Q: The target is ATP synthase subunit delta from Aquificota, possibly a single domain of it: MSRALARRYAKALVENLMEHEEDFEEALAQLRKFSDVLKANPRLYRYLSQPVVPRRERLEMGRILVEDLGLSPRIRNFVLILVEKERVPLLEIIVEEFRKLADEALGQVRGRVRTARPLSSRDLEALSKGFQDLVGKKVVLEVEEDPSIIGGVVTLLGGVVFDGSIKGNLEQIREKLIEG

The starting minibinder is: NAEEQLNSIKEMVEFLAEMKENGESGTPEFKEILQEAKRQFAAFVRQFPQEFTDDVIQVFHQLAELADSQ

Predicted structure:
Amino acid sequence: MSRALARRYAKALVENLMEHEEDFEEALAQLRKFSDVLKANPRLYRYLSQPVVPRRERLEMGRILVEDLGLSPRIRNFVLILVEKERVPLLEIIVEEFRKLADEALGQVRGRVRTARPLSSRDLEALSKGFQDLVGKKVVLEVEEDPSIIGGVVTLLGGVVFDGSIKGNLEQIREKLIEG
Amino acid sequence: NAEEQLNSIKEMVEFLAEMKENGESGTPEFKEILQEAKRQFAAFVRQFPQEFTDDVIQVFHQLAELADSQ
């Protein structure tokens, strides 16, 4: 199905970046740059996606866009392959799968922190260190402000939800360590 | 604004078309102006995503034809 094909594209890119020792986070940011251009411009998205637009014209449009976005040669080539092979509709799924595979390759776990208020750098560091102790890997926390959160923070890491204050999250981490 | 930027790109396209008709499409000047037109086109698409109209697509096709003459 389309997710499986998207994962194959993402895997190929991860492996290629590893072979050339290129930064996965920079690659992710560049893929998101291109994805964001298409999200903002549905008609451009359709132009690059639809088979009725000749391959030559789709590729030339793609080249103009990627040259101006400042993408590395490797990411430019990857995106143009997607345009050529009519895989632009898979782009968002490819970006998601690439993020997952890159985190695995770097030995890191990515967590989502939802909070009603901005977190201080100190609080974010405490959560990151606590989660790193629990999982034994580098933890990357992505913070989202969510006004629907009634006090405290909600952290999703590795499919497990930690809900409560920062101290409560850390205590839940400690309990997981004892139980396991 | 979007209209002014698109008109600027159209003016470059017209100038390039005149250069091509005069046999100047192989010159460094033509290549330089063509690259600037492409850069401004990409910037336009990024800055004004809601302005990706039939007119803009027509400008792109003119740029693509001029690029093929290199």

A: All structures and changes in binding described here are computed predictions, not measurements.

Q: Suppose the binder takes Ala43Val in helix 2 and His61Lys in helix 3. Is that an upgrade?

A: Yes, a predicted upgrade, and this variant becomes the incumbent. Val43, like the alanine, only grazes target Asp68. Lys61 gives up the histidine's hydrogen bond to target Tyr47 and brushes that ring and Glu57, while binder Phe60 gains packing on Glu57. A positive charge may suit that acidic neighbor, but neither substitution can be credited alone.

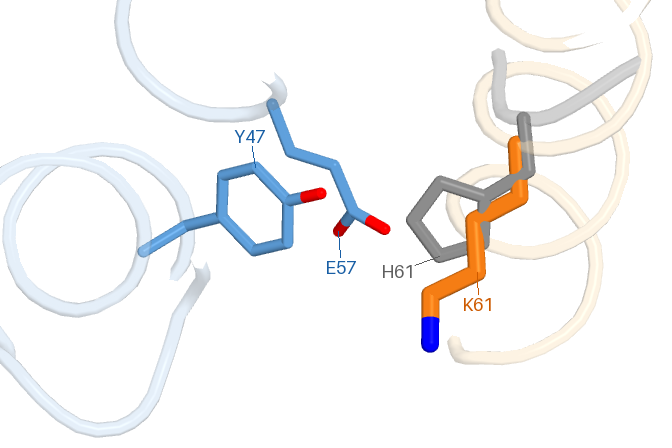
His61Lys near target Tyr47 and Glu57, with the old side chain gray, the new one orange and target residues blue. The close-ups each come from a single predicted structure, whose polar contacts are dashed; a bond that most other predictions lack is treated as absent in the text.

Q: Imagine the incumbent with Val43His and Arg46Gln, both in helix 2. How does affinity compare?

A: Predicted affinity is comparable, so the incumbent stays. His43 packs against and hydrogen-bonds to target Asp68, which valine only skims. Gln46 trades the arginine's salt bridge to Asp68 for a hydrogen bond and packs against target Val37 and Leu69. The new contacts may offset the lost charge pair.

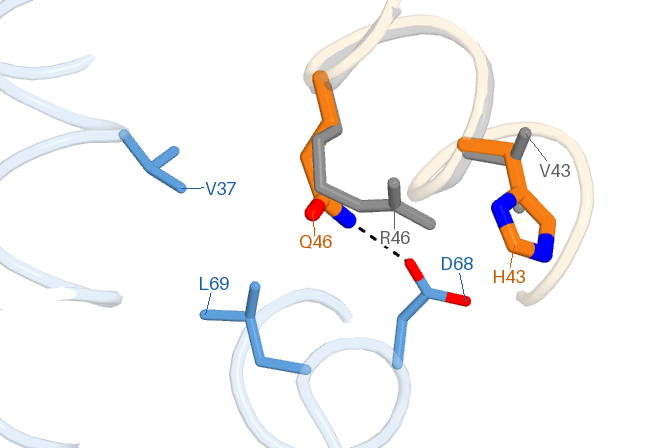
Arg46Gln and Val43His with target Val37, Asp68 and Leu69.

Q: How does a variant with Pro49Glu and Phe52Tyr, in the loop between helices 2 and 3, bind?

A: Far more weakly, by prediction, with no reliable placement on the target. In the incumbent, Pro49 rests on target Ala40 and Asn41, and Phe52 on Asn41, Arg43, Leu44 and Met61. Their backbones hydrogen-bond to Asn41 and Arg43, respectively. Losing proline's rigidity or pushing a hydroxyl into a nonpolar site could each be responsible.

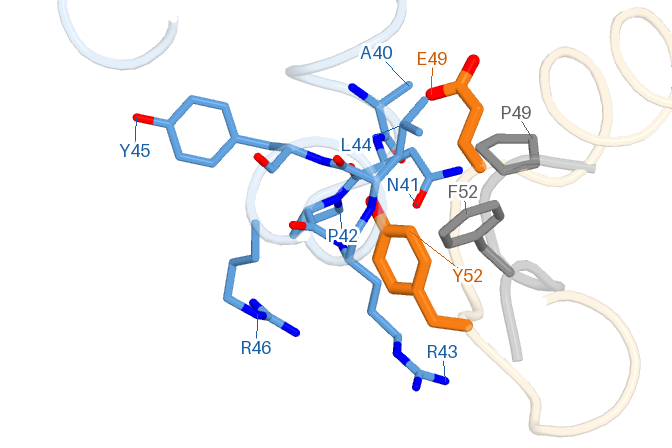
Phe52Tyr and Pro49Glu laid onto the earlier design's pose, beside target Ala40, Asn41, Arg43 and Leu44.

Q: What happens to affinity when Phe60Lys is introduced into helix 3?

A: Predicted affinity falls sharply, and the binding arrangement becomes uncertain. The phenylalanine lies against target Tyr47, Glu57, Glu60, Met61 and Ile64. Despite the nearby glutamates, the tyrosine, methionine and isoleucine make a greasy patch, where burying a charge is probably costly.

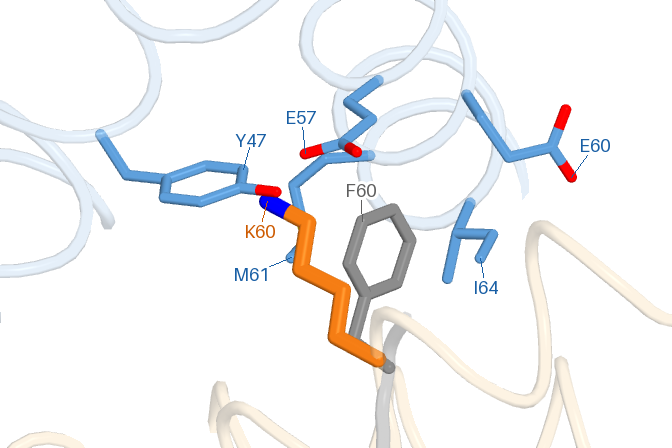
Phe60Lys laid onto the earlier design's pose, among target Tyr47, Glu57, Glu60, Met61 and Ile64.

Q: In what direction, if any, does Asp54Gln, at the start of helix 3, move binding?

A: Downward, in the prediction. Aspartate forms a salt bridge with target Arg43, whereas neutral glutamine finds no lasting partner. Binder Phe52 picks up packing on target Tyr47, but that apparently does not repay the lost charge pair.

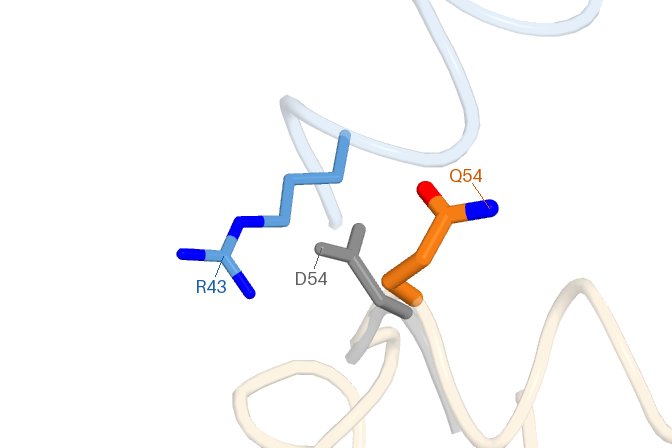
Asp54Gln beside target Arg43.

Q: Is the variant with Ile57Phe, in helix 3, a better binder than the incumbent?

A: No, it is predicted to be poorer. Isoleucine packs on target Tyr47, and the ring also reaches Val52 and Met61. Binder Arg46 gains target Leu69, and Phe60 gains Leu44 and Leu65. However, binder Phe41 loses target Met61, and Ala42 loses Ile64 and Asp68. The extra bulk seems to shift helix 2 out of its fit.

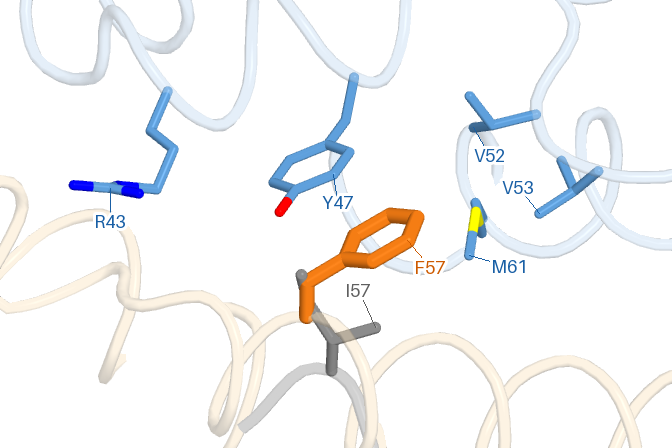
Ile57Phe with target Tyr47, Val52 and Met61.

Q: Suppose Phe60Val goes into helix 3. Is that an upgrade?

A: Yes, a predicted upgrade, and it joins Val43 and Lys61 in the new incumbent. Valine keeps target Tyr47 and Met61 while giving up Glu57, Glu60 and Ile64. Binder Phe41 gains target Ile64 and Phe52 gains Tyr47, although Ala42 leaves Ile64 and Phe52 leaves Asn41. Unlike lysine, valine keeps the site nonpolar, and its smaller size may let the neighboring rings settle better.

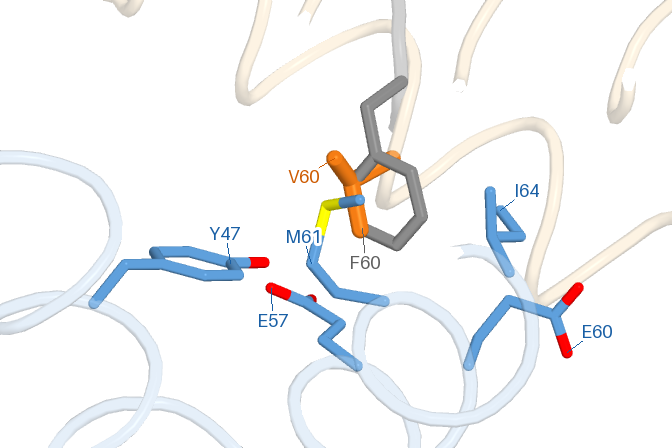
Phe60Val among target Tyr47, Glu57, Glu60, Met61 and Ile64.

Q: Imagine this incumbent with Gln47Glu in helix 2 and Asp68Glu in helix 3. How does affinity compare?

A: It is predicted to be roughly unchanged, and neither is kept. Binder position 47 has no stable target contact with either residue. Glu68 packs against and salt-bridges to target Arg56 just as aspartate does, and binder Ala64 adds contact with target Glu57. The flexible arginine can probably accommodate either length of acid.

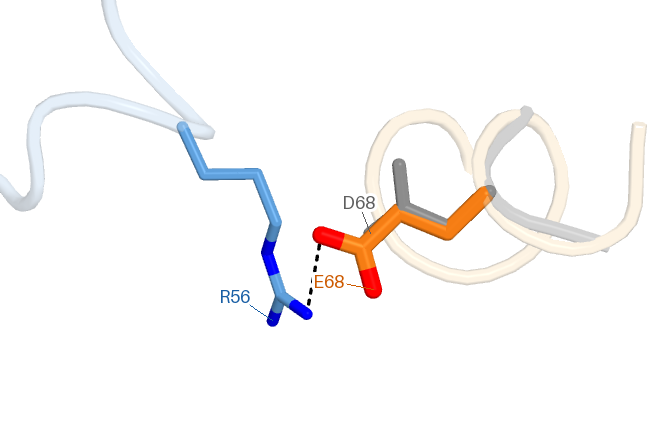
Asp68Glu beside target Arg56.

Q: How does the variant with Arg46Asp in helix 2 and Pro49Val in the loop bind?

A: It is expected to bind far more weakly, with no dependable docked structure. Aspartate puts a negative charge where arginine pairs with target Asp68, inviting repulsion. Valine removes the proline that packs on target Asn41 and may shape the backbone for its hydrogen bond there. Either substitution, or both, could be to blame.

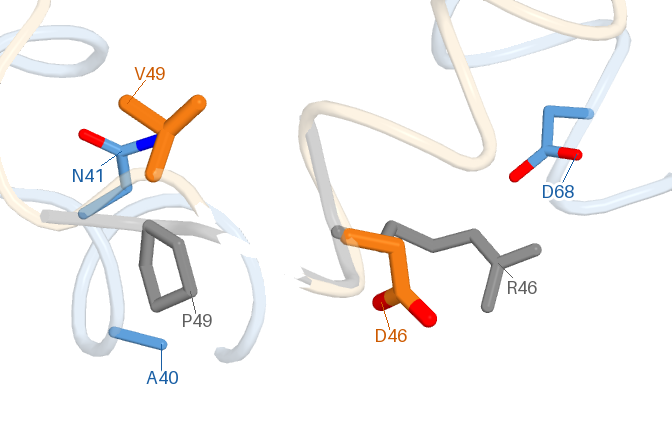
Arg46Asp and Pro49Val laid onto the earlier design's pose, near target Ala40, Asn41 and Asp68.

Q: What happens to affinity with Phe52Leu in the loop?

A: Computed affinity drops steeply, and the binder has no convincing position on the target. Phe52 packs against target Arg43, Leu44, Tyr47 and Met61, and its backbone hydrogen-bonds to Arg43. Leucine is also hydrophobic, so the site probably needs the ring's size and flat shape.

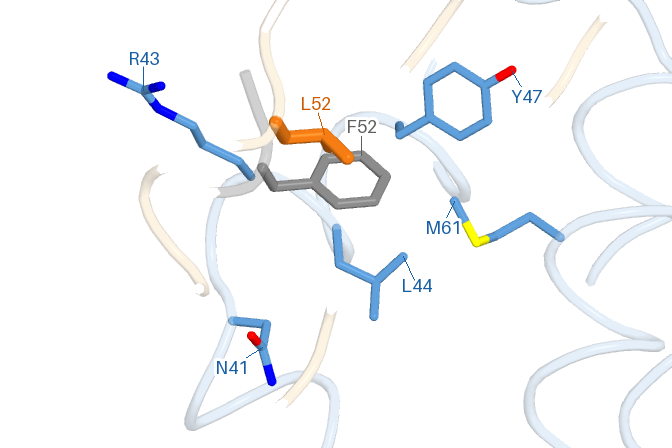
Phe52Leu with target Arg43, Leu44, Tyr47 and Met61.

Q: Which way, if any, does Leu63Ile in helix 3 move binding?

A: Predicted binding stays put, as does the incumbent. Leucine only skims target Glu60 and Ile64, while isoleucine packs against both. The closer contact brings no evident benefit, perhaps because it lies at the rim of the interface.

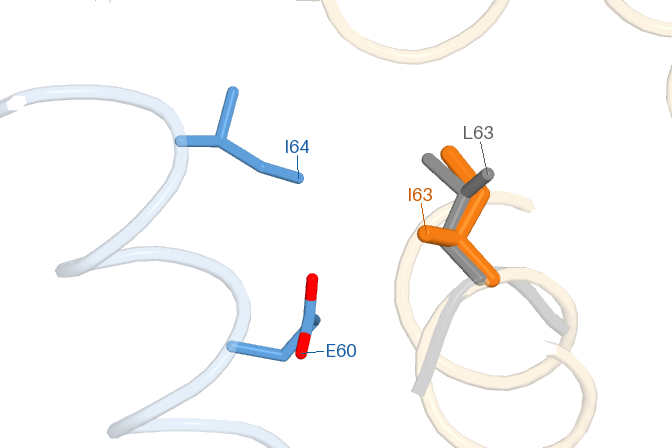
Leu63Ile beside target Glu60 and Ile64.

Q: Is the Leu63Phe version a better binder than the incumbent?

A: No, they are predicted to be on par, so leucine stays. The ring also turns a glancing contact with target Glu60 and Ile64 into packing, while binder Asp68 loses its packing on target Arg56. This position appears to tolerate varied hydrophobic shapes without rewarding them.

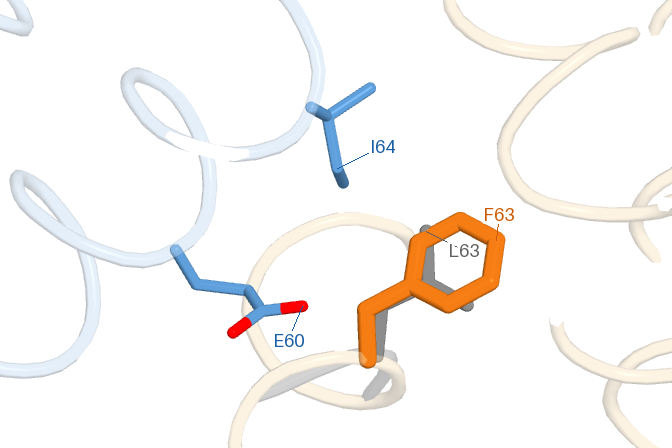
Leu63Phe beside target Glu60 and Ile64.

Q: Suppose Lys38Arg is swapped into helix 2. Is that an upgrade?

A: No, the prediction is more of a wash, and lysine remains. Both residues salt-bridge to target Glu60 and pack on Ile64. Arginine adds a bridge to target Glu67 but approaches the like-charged Arg63, and binder Asp68 loses packing on target Arg56. Gains and penalties plausibly cancel.

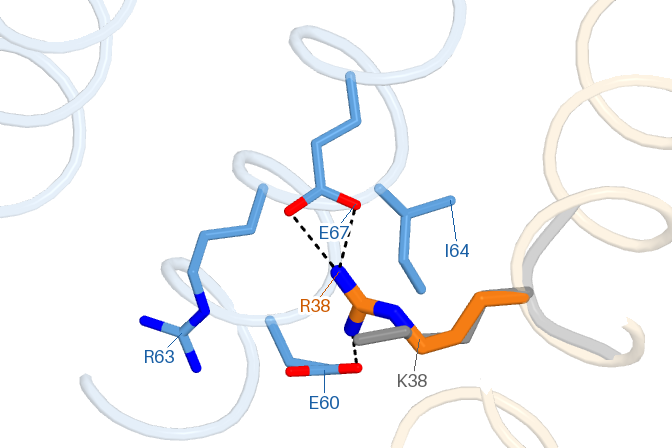
Lys38Arg among target Glu60, Arg63, Ile64 and Glu67.

Q: Imagine the incumbent with Thr53Asp in the loop and Ala64Asn in helix 3. How does affinity compare?

A: Predicted affinity is much lower, and no trustworthy complex emerges. Thr53 only brushes target Arg43, while Ala64 packs against target Glu60. The larger, polar asparagine might crowd that contact, or aspartate might disturb the loop, but the two effects cannot be separated.

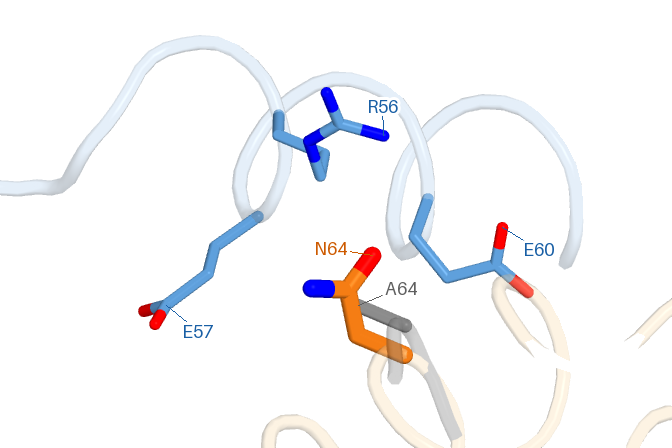
Ala64Asn near target Arg56, Glu57 and Glu60.

Q: How does a variant with Lys38Arg in helix 2 and Ala67Val in helix 3 bind?

A: About as the incumbent does, by prediction, so neither is kept. Arg38 again retains target Glu60 and Ile64 and adds Glu67, close to the positive Arg63. Val67, like alanine, only grazes target Glu60, and binder Arg46 gains packing on target Leu69. Since Lys38Arg alone is also neutral, the valine seems to add little.

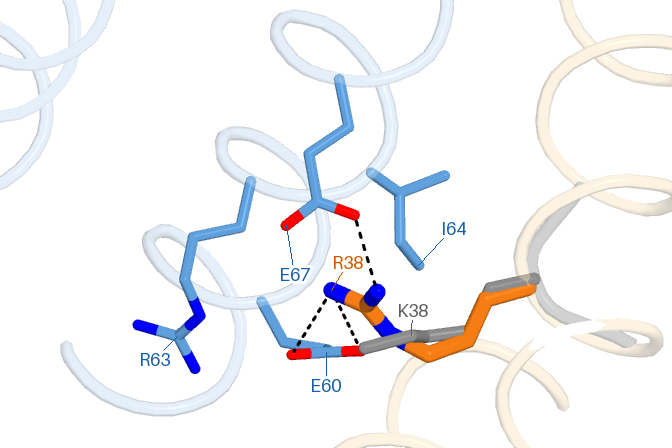
Lys38Arg among target Glu60, Arg63, Ile64 and Glu67.

Q: Which design is best overall?

A: The incumbent carrying Ala43Val, Phe60Val and His61Lys. It has a confidently modelled interface and is predicted to bind far better than the starting design.

Its sequence is: NAEEQLNSIKEMVEFLAEMKENGESGTPEFKEILQEAKRQFAVFVRQFPQEFTDDVIQVVKQLAELADSQ

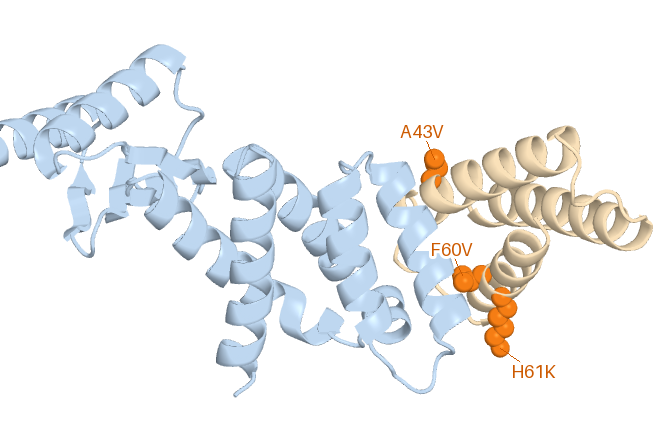
The final complex, with the target pale blue, the binder pale orange and side chains that differ from the start as orange spheres.

Q: What does this target want from a binder?

A: The predictions favor a well-fitted nonpolar center over target Leu44, Tyr47, Met61 and Ile64. Binder Phe41, Phe52, Ile57 and Val60 supply it, with a ring preferred at 52 and compact, branched side chains at 57 and 60. The loop's backbone hydrogen-bonds to target Asn41 and Arg43. Pro49 looks worth keeping there, as does the small Ala64 in helix 3, although neither is changed in isolation.

Around that center, the favored design matches charges: binder Lys38 with target Glu60, Arg46 with target Asp68, Asp54 with target Arg43, and an acid at binder 68 with target Arg56. Binder Lys61 lies against target Glu57, while positions 47, 63 and 67 appear tolerant of the substitutions tried.

The predictions argue against lysine at binder 60, leucine at 52, extra bulk at 57 and removing the charge at 54. Reversing the charge at 46 is also suspect. Added contacts alone do not reliably improve predicted binding, and in the center a smaller side chain can fit better.